User: I have an antibody Fv and a target, an EthD domain-containing protein from Sporocadaceae.
Target sequence: MAPVILNVAYPSGSDFNVEYYTSKHIPLAVEGWKAITSGLKDWKLYTPLGDNSPYAAVLEVTFESMEALVSVQTKAPAELQTKLKEDLVNYSTKPPSMWVSELKASL
Starting design, heavy then light chain: VH: EVQLVESGGGLVKPGGSLKLSCAASGFTFSLYAMSWVRQTPEKRLEWVATISFLGEKTYYPDSVKGRFTISRDNAKNSLYLQMSSLRSEDTAMYYCARDSNQFWFWGYFEYWGQGTSVTVSS VL: EIVLTQSPALMAASPGEKVTITCSVSLSLKGIYIFWYQQKSETSPKPWIYGASDLASGVPVRFSGSGSGTSYSLTISSMEAEDAATYYCQQDRRSPWTFGGGTKLEIK

Predicted complex (target, then binder):
């Protein structure tokens, strides 16, 4: 099974709060998702150097397989999903774009 | 280009059943949550159903819960709405809609089909 | 459920006039996120504004969105004939996802 990445990207101009996101929002998501699957491997948050990026922040969440990612989506309690969505106002004025990528090549 | 083409609408008597279809193309269908949204003759827009990208979860408002079933066939790039126990207030144009995000359903309908008309009348 | 009330239900504007359409939300909850759709006669709705203020792709810059809490608006800085349409607001904060009743905007 190939690893997959959930990408979560917040547009530029979102007043994105990196400290809140990393100290409050991501732990809320990761603790909840780790209760569902052992296949969440890591996460990385990137912010741009300079002002040519369409995004203020990009999160990459690595799952060991598509099955691990799907298990989170299917088994996450409705309360957790609601908390994560409602928390947006605390770190961004704009919603994220989300997409799934698979590894095709690496060093 | 993203295309969503609905079919299966028609005239049906109260208490009847009807199955709507939506053919999707121009994107990787199996990575998107899909929804049905309807527009009444009074031009009100109403969310009707959502299905997760592999079909593992479905969501409905109380007005149709227990009467409508959303489903999908990812091998055929197709979305369905099975409607039963139809009532006159179900009369509407039914649109197939795609959410903007692949993992999490946000309730933002980025792409809409042309719609298929359903009339429930005795 | 969250009720969205649009006003006016119907209005007309001359070319060049400023137009403001409002969307009032029944609950003042943090994280209410308002979307706007444009619908022309006999077509499906099209995304127009997301995040209360961000224009969808291809939307003219004369459009803007604003608001917070329980009050949101869509503004056209200078009306053009092609802007005649029905505009809907929508909330995504809580299921069921609900829409405003629409504002039909006509050209004088």
């Amino acid at each position: 099974m190939a690893p997959v990445i959930l990408n979560v990207a917040y547009p530029s101009g979102s007043d994105f709060n990196v400290e809140y996101y990393t100290s409050k929002h991501i732990p809320l998501a990761v603790e909840g998702w780790k209760a569902i699957t052992s296949g969440l491997k890591d996460w990385k948050l990137y912010t741009p150097l300079g002002d040519n990026s369409p995004y203020a922040a990009v999160l990459e969440v690595t799952f060991e397989s598509m099955e691990a990612l799907v298990s989170v989506q299917t088994k996450a309690p409705a309360e957790l999903q609601t908390k994560l969505k409602e928390d947006l106002v605390n770190y961004s004025t704009k919603p994220p774009s989300m997409w799934v990528s698979e590894l095709k090549a690496s060093l | 280009e993203v295309q969503l083409v609905e079919s299966g609408g028609g005239l049906v008597k109260p208490g009847g059943s009807l199955k709507l279809s939506c053919a999707a193309s121009g994107f990787t269908f199996s990575l998107y949550a899909m929804s049905w949204v309807r527009q009444t003759p009074e031009k009100r827009l109403e969310w009707v159903a959502t299905i997760s990208f592999l079909g593992e979860k479905t969501y409905y408002p109380d007005s149709v819960k227990g009467r409508f079933t959303i489903s999908r066939d990812n091998a055929k790039n197709s979305l369905y709405l099975q409607m039963s126990s139809l009532r006159s207030e179900d009369t509407a144009m039914y649109y197939c809609a795609r959410d903007s995000n692949q993992f999490w359903f946000w309730g933002y309908f980025e792409y809409w089909g042309q719609g298929t008309s359903v009339t429930v009348s005795s | 459920e969250i009720v969205l009330t649009q006003s006016p239900a119907l209005m007309a504007a001359s070319p060049g006039e400023k137009v403001t359409i409002t969307c009032s939300v029944s609950l003042s909850l943090k994280g209410i996120y308002i979307f706007w759709y444009q619908q022309k006669s006999e077509t499906s709705p099209k995304p127009w504004i997301y995040g209360a203020s961000d224009l969808a792709s291809g939307v003219p810059v004369r459009f803007s969105g604003s608001g917070s809490g329980t009050s949101y608006s869509l503004t056209i800085s200078s009306m053009e004939a092609e802007d005649a349409a029905t505009y809907y607001c929508q909330q995504d904060r809580r299921s069921p996802w609900t829409f405003g009743g629409g504002t039909k905007l006509e050209i004088k």
Where does the binder sit?

Model: The poses here are modelled, and binding is judged in silico from a model's view of the interface; nothing is measured. Residues are numbered sequentially along each chain, not by an antibody scheme.

The modelled site combines target helix residues between Met66 and Val89 with a strand around Met98 to Val100 and the loop at Thr93 to Pro96. Heavy CDR2 lies over Val70 and Thr74, with Lys57 hydrogen-bonding to the target's backbone. Heavy CDR3 covers the middle: Asn101 and Gln102 bond to the strand, Phe103 and Trp104 pack on mostly greasy residues, and Trp106 reaches Lys85 and Leu88. The light chain adds charge pairs: Asp54 with Lys94, Asp92 with Lys85, and Arg93 and Arg94 with Glu86.

User: Gain, loss or no change from heavy Q102K/light R93S?

Model: Loss, and a large one by prediction; the parent stays. In the parent, heavy Gln102 bonds to the backbone of Met98 and Val100 and packs on Trp99, while light Arg93 pairs with Glu86. The mutant has no dependable pose, so its new contacts can't be read. One plausible factor is that Lys102 brings a charge to a largely uncharged stretch of the target, but the two mutations aren't separated.

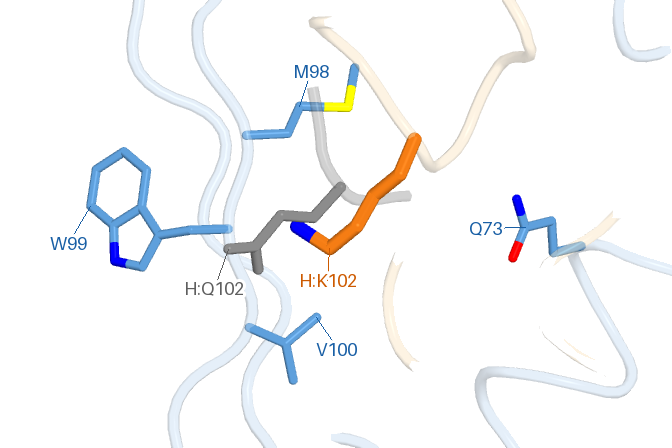
Heavy Q102K, with the old side chain in gray, the new one in orange and target residues Gln73, Met98, Trp99 and Val100 in blue. Throughout, dashed lines are the polar contacts of just the one model drawn; only those that persist from model to model count as bonds in the text.

User: Which direction does the affinity for the target move with heavy N101W/Q102Y/light K30Y?

Model: Downward, in the prediction, so the parent is kept. Heavy Asn101 and Gln102 both give up their bonds to the target strand. Trp101 packs on Leu6 and Val100 instead, and Tyr102 keeps only a backbone hydrogen bond to Gln73. Nearby, heavy Trp106 loses its bond to Lys85 and its packing on Met98. Light Tyr30 still packs on Val89, as Lys30 did, and light Tyr33 gains Lys85. The two bulky rings probably displace the heavy loop.

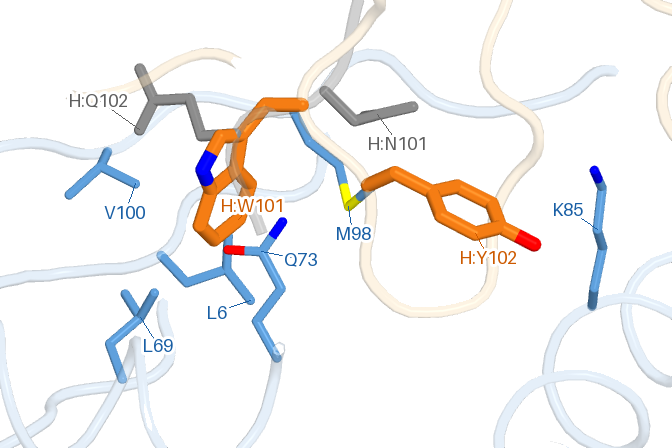
Heavy Q102Y and N101W, with the old binder laid onto the new pose, near target residues Leu6, Leu69, Gln73, Lys85, Met98 and Val100.

User: What does heavy F105Q/light Y33I do to binding?

Model: It weakens binding, the model predicts, and the parent stands. Heavy Phe105 only grazes Lys85, and light Tyr33 has no lasting target contact in this parent. The mutant's pose can't be trusted, so the contacts don't explain the loss, nor do they show which mutation matters.

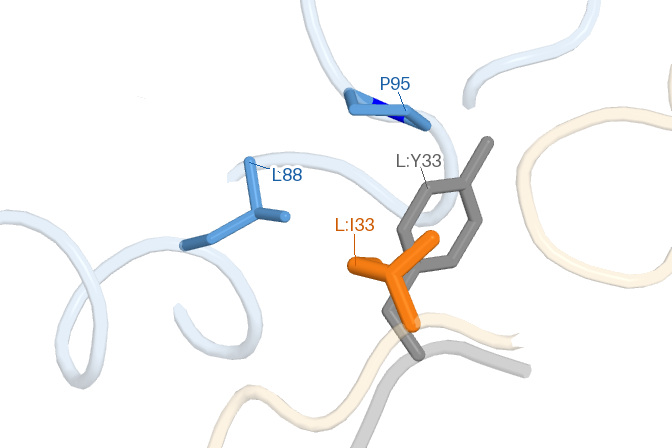
Light Y33I beside target residues Leu88 and Pro95.

User: Could you tell me whether heavy F53D/E56N/Y59P weakens or strengthens the grip of this binder on the target?

Model: It weakens it, with a large predicted drop, and the parent is unchanged. All three positions are in heavy CDR2. Phe53 packs on Val70 and Gln73, Glu56 packs on Thr74, and Tyr59 makes no steady contact. No reliable pose emerges for the mutant. Asp53 would set a charge against greasy Val70, which may contribute, though the other two mutations could matter as much.

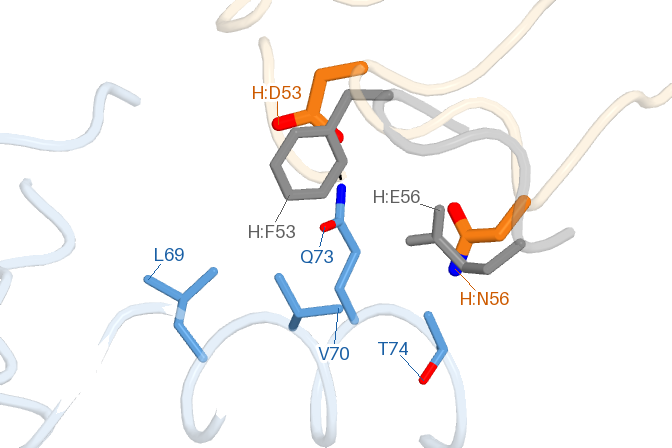
Heavy F53D and E56N near target residues Leu69, Val70, Gln73 and Thr74.

User: Does heavy E56Y/G107V leave the binding affinity of the binder intact?

Model: No, affinity is predicted to drop, and the parent remains. Tyr56 actually touches more than Glu56 did, packing on Val70 as well as Thr74. The damage appears in heavy CDR3: Trp106 trades its bond to Lys85 and its packing on Met98 for contact with Pro95, and Asn101 leaves Ser97. Light Tyr33 picks up Lys85. Val107 is bulkier than Gly107 and sits next to Trp106, so it may disturb that loop, but the pair was not split.

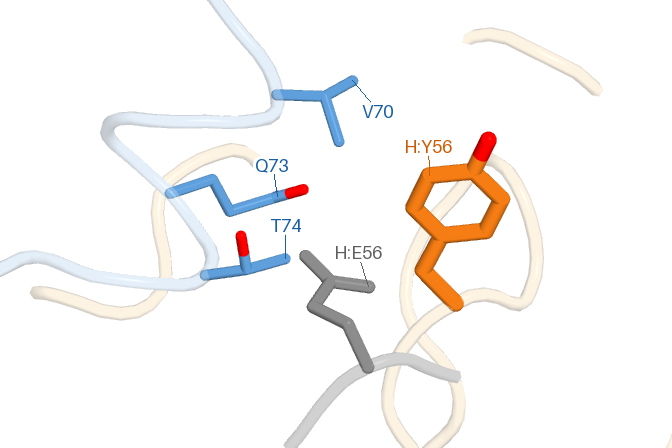
Heavy E56Y near target residues Val70, Gln73 and Thr74.

User: Will heavy L31N let the binder engage the target more strongly?

Model: No, about as strongly, by prediction, so the mutation isn't adopted. Leu31, in heavy CDR1, only brushes Met66, and Asn31 has no steady contact. Elsewhere the changes run both ways: heavy Asn101 loses its packing on Ser97 and Met98, and Gln102 its bond to the backbone of Val100, while light Ile32 gains Val89 and light Tyr33 gains Lys85. The side chain at 31 probably contributes little here, so its loss costs little.

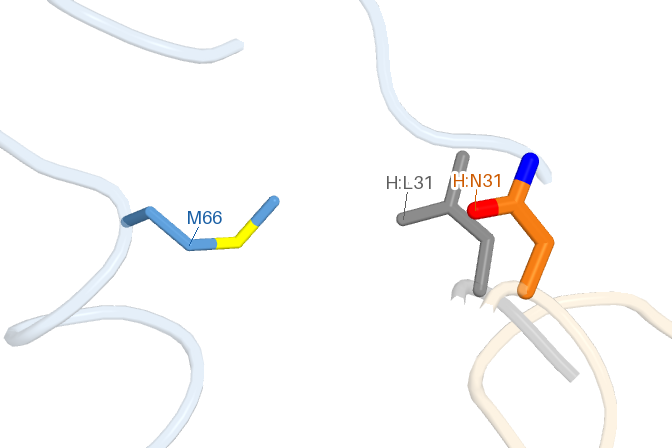
Heavy L31N near target residue Met66.

User: Gain, loss or no change from heavy K57R/light R93Y?

Model: Gain, in the prediction, and both mutations carry forward into a new parent. Heavy Arg57 still hydrogen-bonds to the backbone of Ala76, though it loses Lys57's contacts with Thr74. Light Tyr93 gives up the charge pair with Glu86 but still packs on it. Heavy Asn101 gains a bond to the backbone of Pro96, and Trp104 loses Leu84. Tyr93 may offset the lost charge with its broad ring, but the gain can't be assigned to either mutation.

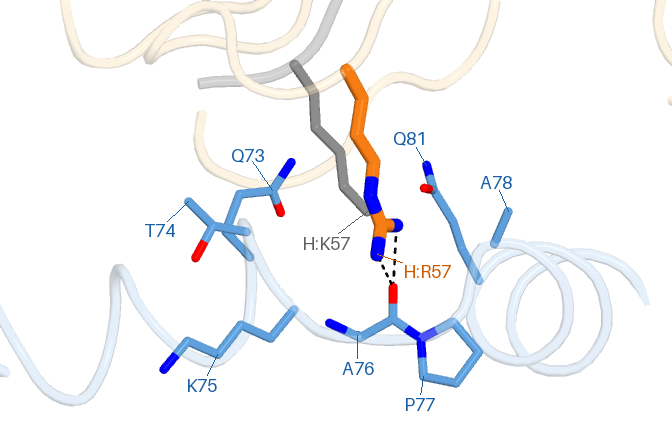
Heavy K57R near target residues Gln73, Thr74, Lys75, Ala76, Pro77, Ala78 and Gln81.

User: Which direction does the affinity for the target move with light I32D/Y50M/Y93H?

Model: Downward, and steeply, according to the model; the parent stays. Light Ile32 packs on Leu88, Thr93, Lys94 and Pro95, Tyr50 grazes Pro95, and Tyr93 packs on Glu86. The mutant has no trustworthy pose. Asp32 would replace a greasy side chain with a charged one beside Leu88 and Pro95, a likely but unisolated cause.

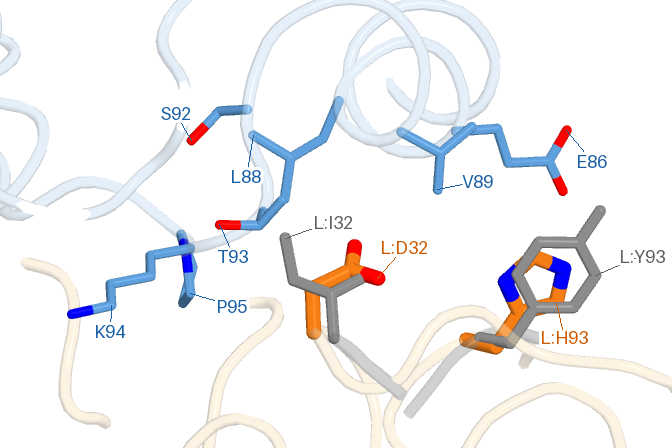
Light I32D and Y93H near target residues Glu86, Leu88, Val89, Ser92, Thr93, Lys94 and Pro95.

User: What does heavy F103I do to binding?

Model: It strengthens binding, the prediction says, and Ile103 joins the parent. As the only mutation, it owns the gain. Phe103 packs on Leu6, Trp33, Leu69 and Gln73 and has a backbone bond to Gln73. Ile103 keeps Leu69 and Gln73, adds Val100 and drops the rest, while Asn101 loses its bond to Pro96. A contact tally wouldn't foresee this; perhaps the smaller greasy side chain simply fits better.

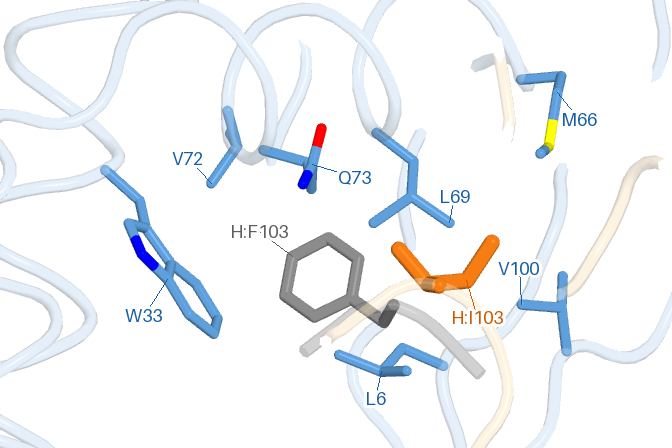
Heavy F103I near target residues Leu6, Trp33, Met66, Leu69, Val72, Gln73 and Val100.

User: Could you tell me whether heavy L31F/light Y33G/Y93L weakens or strengthens the grip of this binder on the target?

Model: It weakens it, by prediction, and the parent is retained. In this parent, light Tyr33 hydrogen-bonds to the backbone of Lys85 and Glu86 and packs on Val89; Gly33 does none of that. Light Leu93 swaps packing on Glu86 for a faint touch on Lys85, and heavy Phe31 finds no steady contact. Light Ile32 exchanges Lys94 for Val89. Losing the whole Tyr33 side chain is the likeliest cost, though not a proven one.

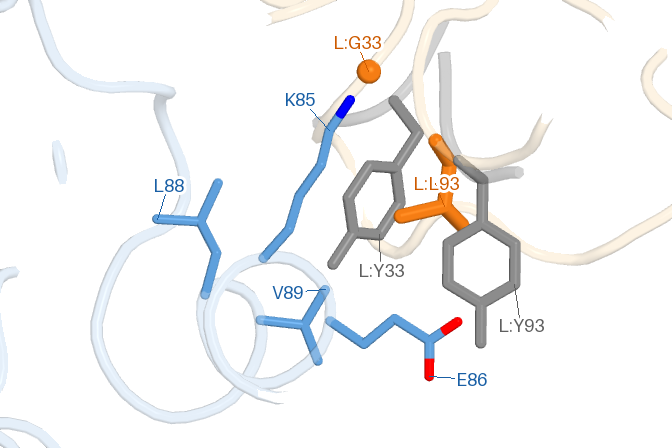
Light Y33G and Y93L near target residues Lys85, Glu86, Leu88 and Val89.

User: Does heavy F53A/E56R/W104F leave the binding affinity of the binder intact?

Model: No, affinity is predicted to increase, and all three mutations enter the parent. Ala53 gives up Phe53's packing on Val70 and Gln73. Arg56 packs on Val70 and Thr74 and forms a salt bridge with Glu67. Phe104 keeps Trp33, Gln73 and Met98, gains Leu6, and releases Val72 and Gln81. The attraction between Arg56 and Glu67 is a reasonable explanation, but the three mutations come as a set.

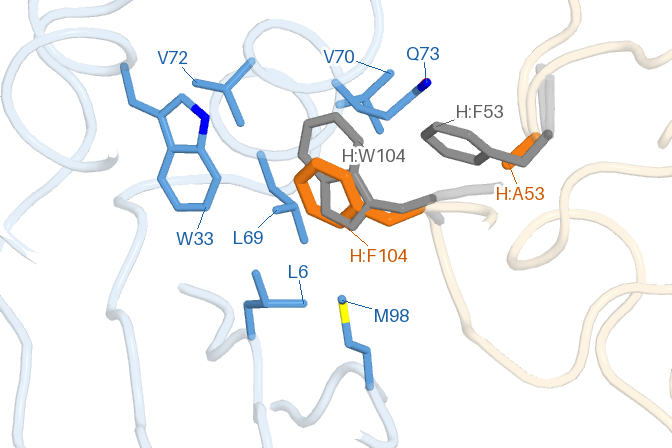
Heavy W104F and F53A near target residues Leu6, Trp33, Leu69, Val70, Val72, Gln73 and Met98.

User: Will heavy L54W/R57Y/light Y93M let the binder engage the target more strongly?

Model: No, far less strongly, in the prediction, so the parent holds. Heavy Trp54 adds Met66 to Leu54's contact with Val70, and Tyr57 still packs on Thr74 and bonds to the backbone of Ala76. But light Met93 loses Tyr93's hydrogen bond to Glu86 and its packing there, and heavy Arg56 loses its salt bridge with Glu67. Those lost polar links probably outweigh the added packing; which mutation is to blame stays open.

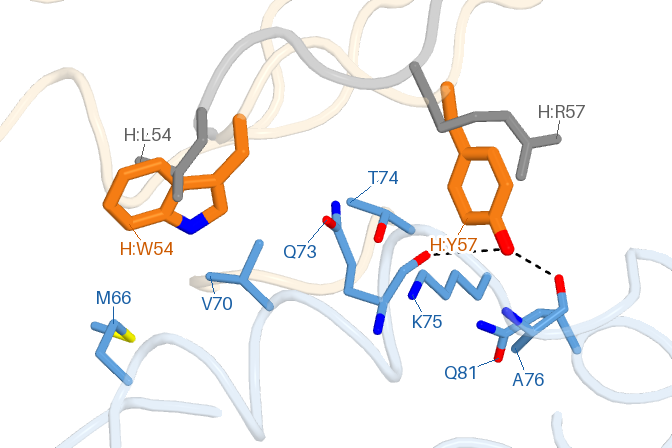
Heavy R57Y and L54W near target residues Met66, Val70, Gln73, Thr74, Lys75, Ala76 and Gln81.

User: Gain, loss or no change from heavy N101I/F105I?

Model: Loss, again predicted to be large, and the parent stays. Asn101 packs on Met98 and hydrogen-bonds to its backbone, whereas Phe105 barely meets Gln73. The mutant's pose is not dependable. Ile101 cannot make a side-chain hydrogen bond, which may explain part of the drop, but F105I is not ruled out.

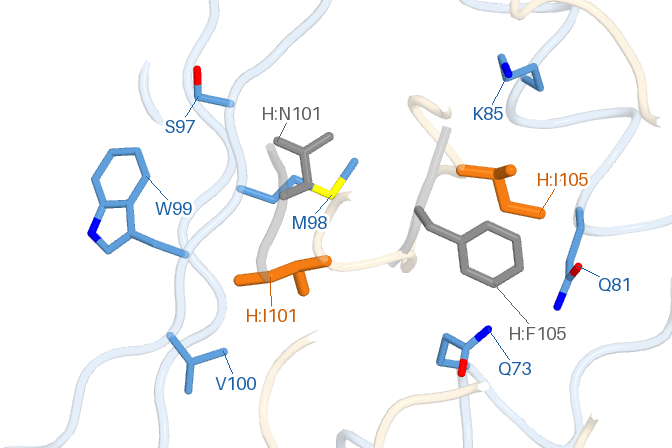
Heavy N101I and F105I, with the mutant laid onto the earlier design's pose, near target residues Gln73, Gln81, Lys85, Ser97, Met98, Trp99 and Val100.

User: Which direction does the affinity for the target move with heavy L31I?

Model: Downward, by a large predicted margin, and the parent is kept. This mutation stands alone, and its own contacts look better: Ile31 packs on Met66 and Val100, where Leu31 only brushes Met66. Leu54 also gains Thr74, and Arg57 gains Lys75. Yet Arg56 loses both Glu67 and Thr74, and Gln102 loses its backbone-to-backbone bond with Met98. The new packing probably comes at the expense of those stronger anchors.

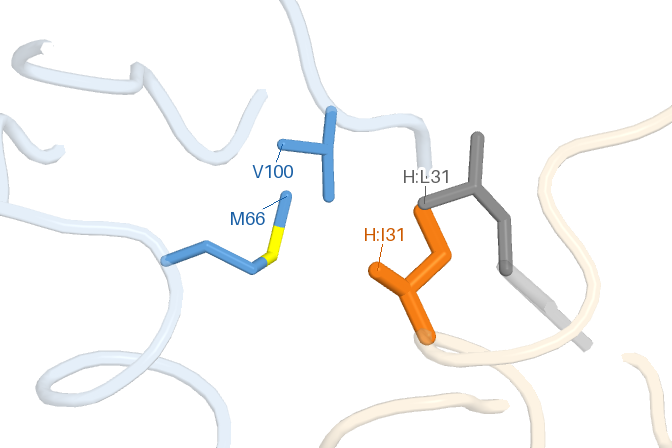
Heavy L31I near target residues Met66 and Val100.

User: What does light Y93L/R94Y do to binding?

Model: It strengthens binding, as predicted, and both mutations are carried forward. Leu93 gives up Tyr93's hydrogen bond to Glu86 but packs on both Lys85 and Glu86. Tyr94 replaces Arg94's salt bridge with a hydrogen bond to Glu86 and adds packing on Glu86 and Thr82. Light Tyr33 also gains a bond to the backbone of Glu86. Tyr94 can combine polar contact with a broad packing face, which may help, though the pair is not separated.

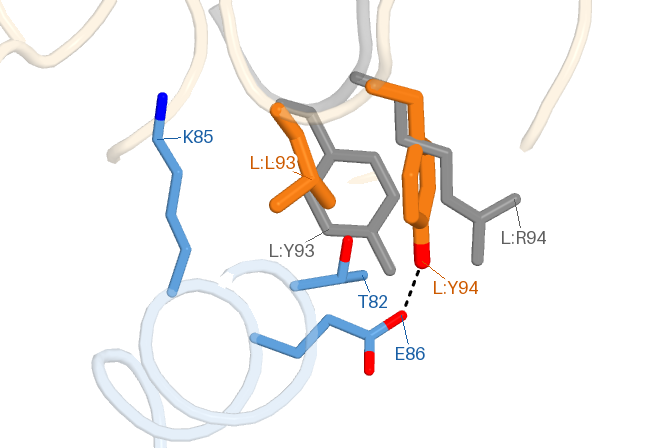
Light Y93L and R94Y near target residues Thr82, Lys85 and Glu86.

User: Which design is the overall best, and what does it carry?

Model: This last parent is, and it is predicted to be far better than the start. It carries heavy F53A/E56R/K57R/F103I/W104F and light R93L/R94Y.
Best design, heavy then light chain: VH: EVQLVESGGGLVKPGGSLKLSCAASGFTFSLYAMSWVRQTPEKRLEWVATISALGRRTYYPDSVKGRFTISRDNAKNSLYLQMSSLRSEDTAMYYCARDSNQIFFWGYFEYWGQGTSVTVSS VL: EIVLTQSPALMAASPGEKVTITCSVSLSLKGIYIFWYQQKSETSPKPWIYGASDLASGVPVRFSGSGSGTSYSLTISSMEAEDAATYYCQQDLYSPWTFGGGTKLEIK

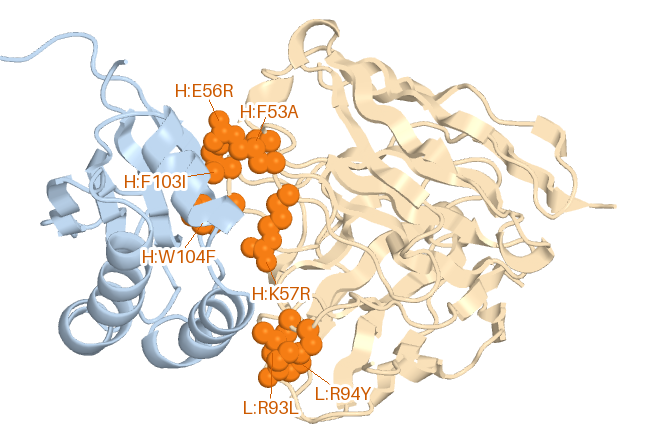
The whole complex, target in pale blue and binder in pale orange, with the side chains that differ from the start as orange spheres.

User: So what does this target want from a binder?

Model: The predictions favor a heavy CDR2 with positive side chains: Arg56 to meet Glu67, and Arg57 to bond to the backbone of Thr74 and Ala76. Position 53 seems to tolerate a small Ala, while Asp there belongs to a much weaker mutant.

In heavy CDR3, they favor keeping Asn101 and Gln102, which bond to the strand at Met98 and Val100; every mutant that changes either one does worse, though always in company. Ile103 is the clearest gain, a medium greasy side chain on Leu69 and Gln73. Phe104 suits the patch around Trp33 and Met98, and Trp106, never mutated, spans Lys85 to Met98.

On the light chain, they favor Tyr33 on the backbone of Lys85 and Glu86, greasy Ile32 by Leu88 and Pro95, and Tyr94 on Glu86. Position 93 depends on its surroundings: Leu appears in both a weaker and a stronger mutant. Asp54 and Asp92 pair with Lys94 and Lys85 throughout the design's history, but are untested.

What to avoid, with the doubt that combined mutations leave, is charge against greasy patches, bulk at heavy 101 and 102, and loss of light Tyr33. Heavy Leu31 is also best left alone: Asn is neutral, but Ile alone costs a lot, a reminder that added contacts don't guarantee a better predicted binder.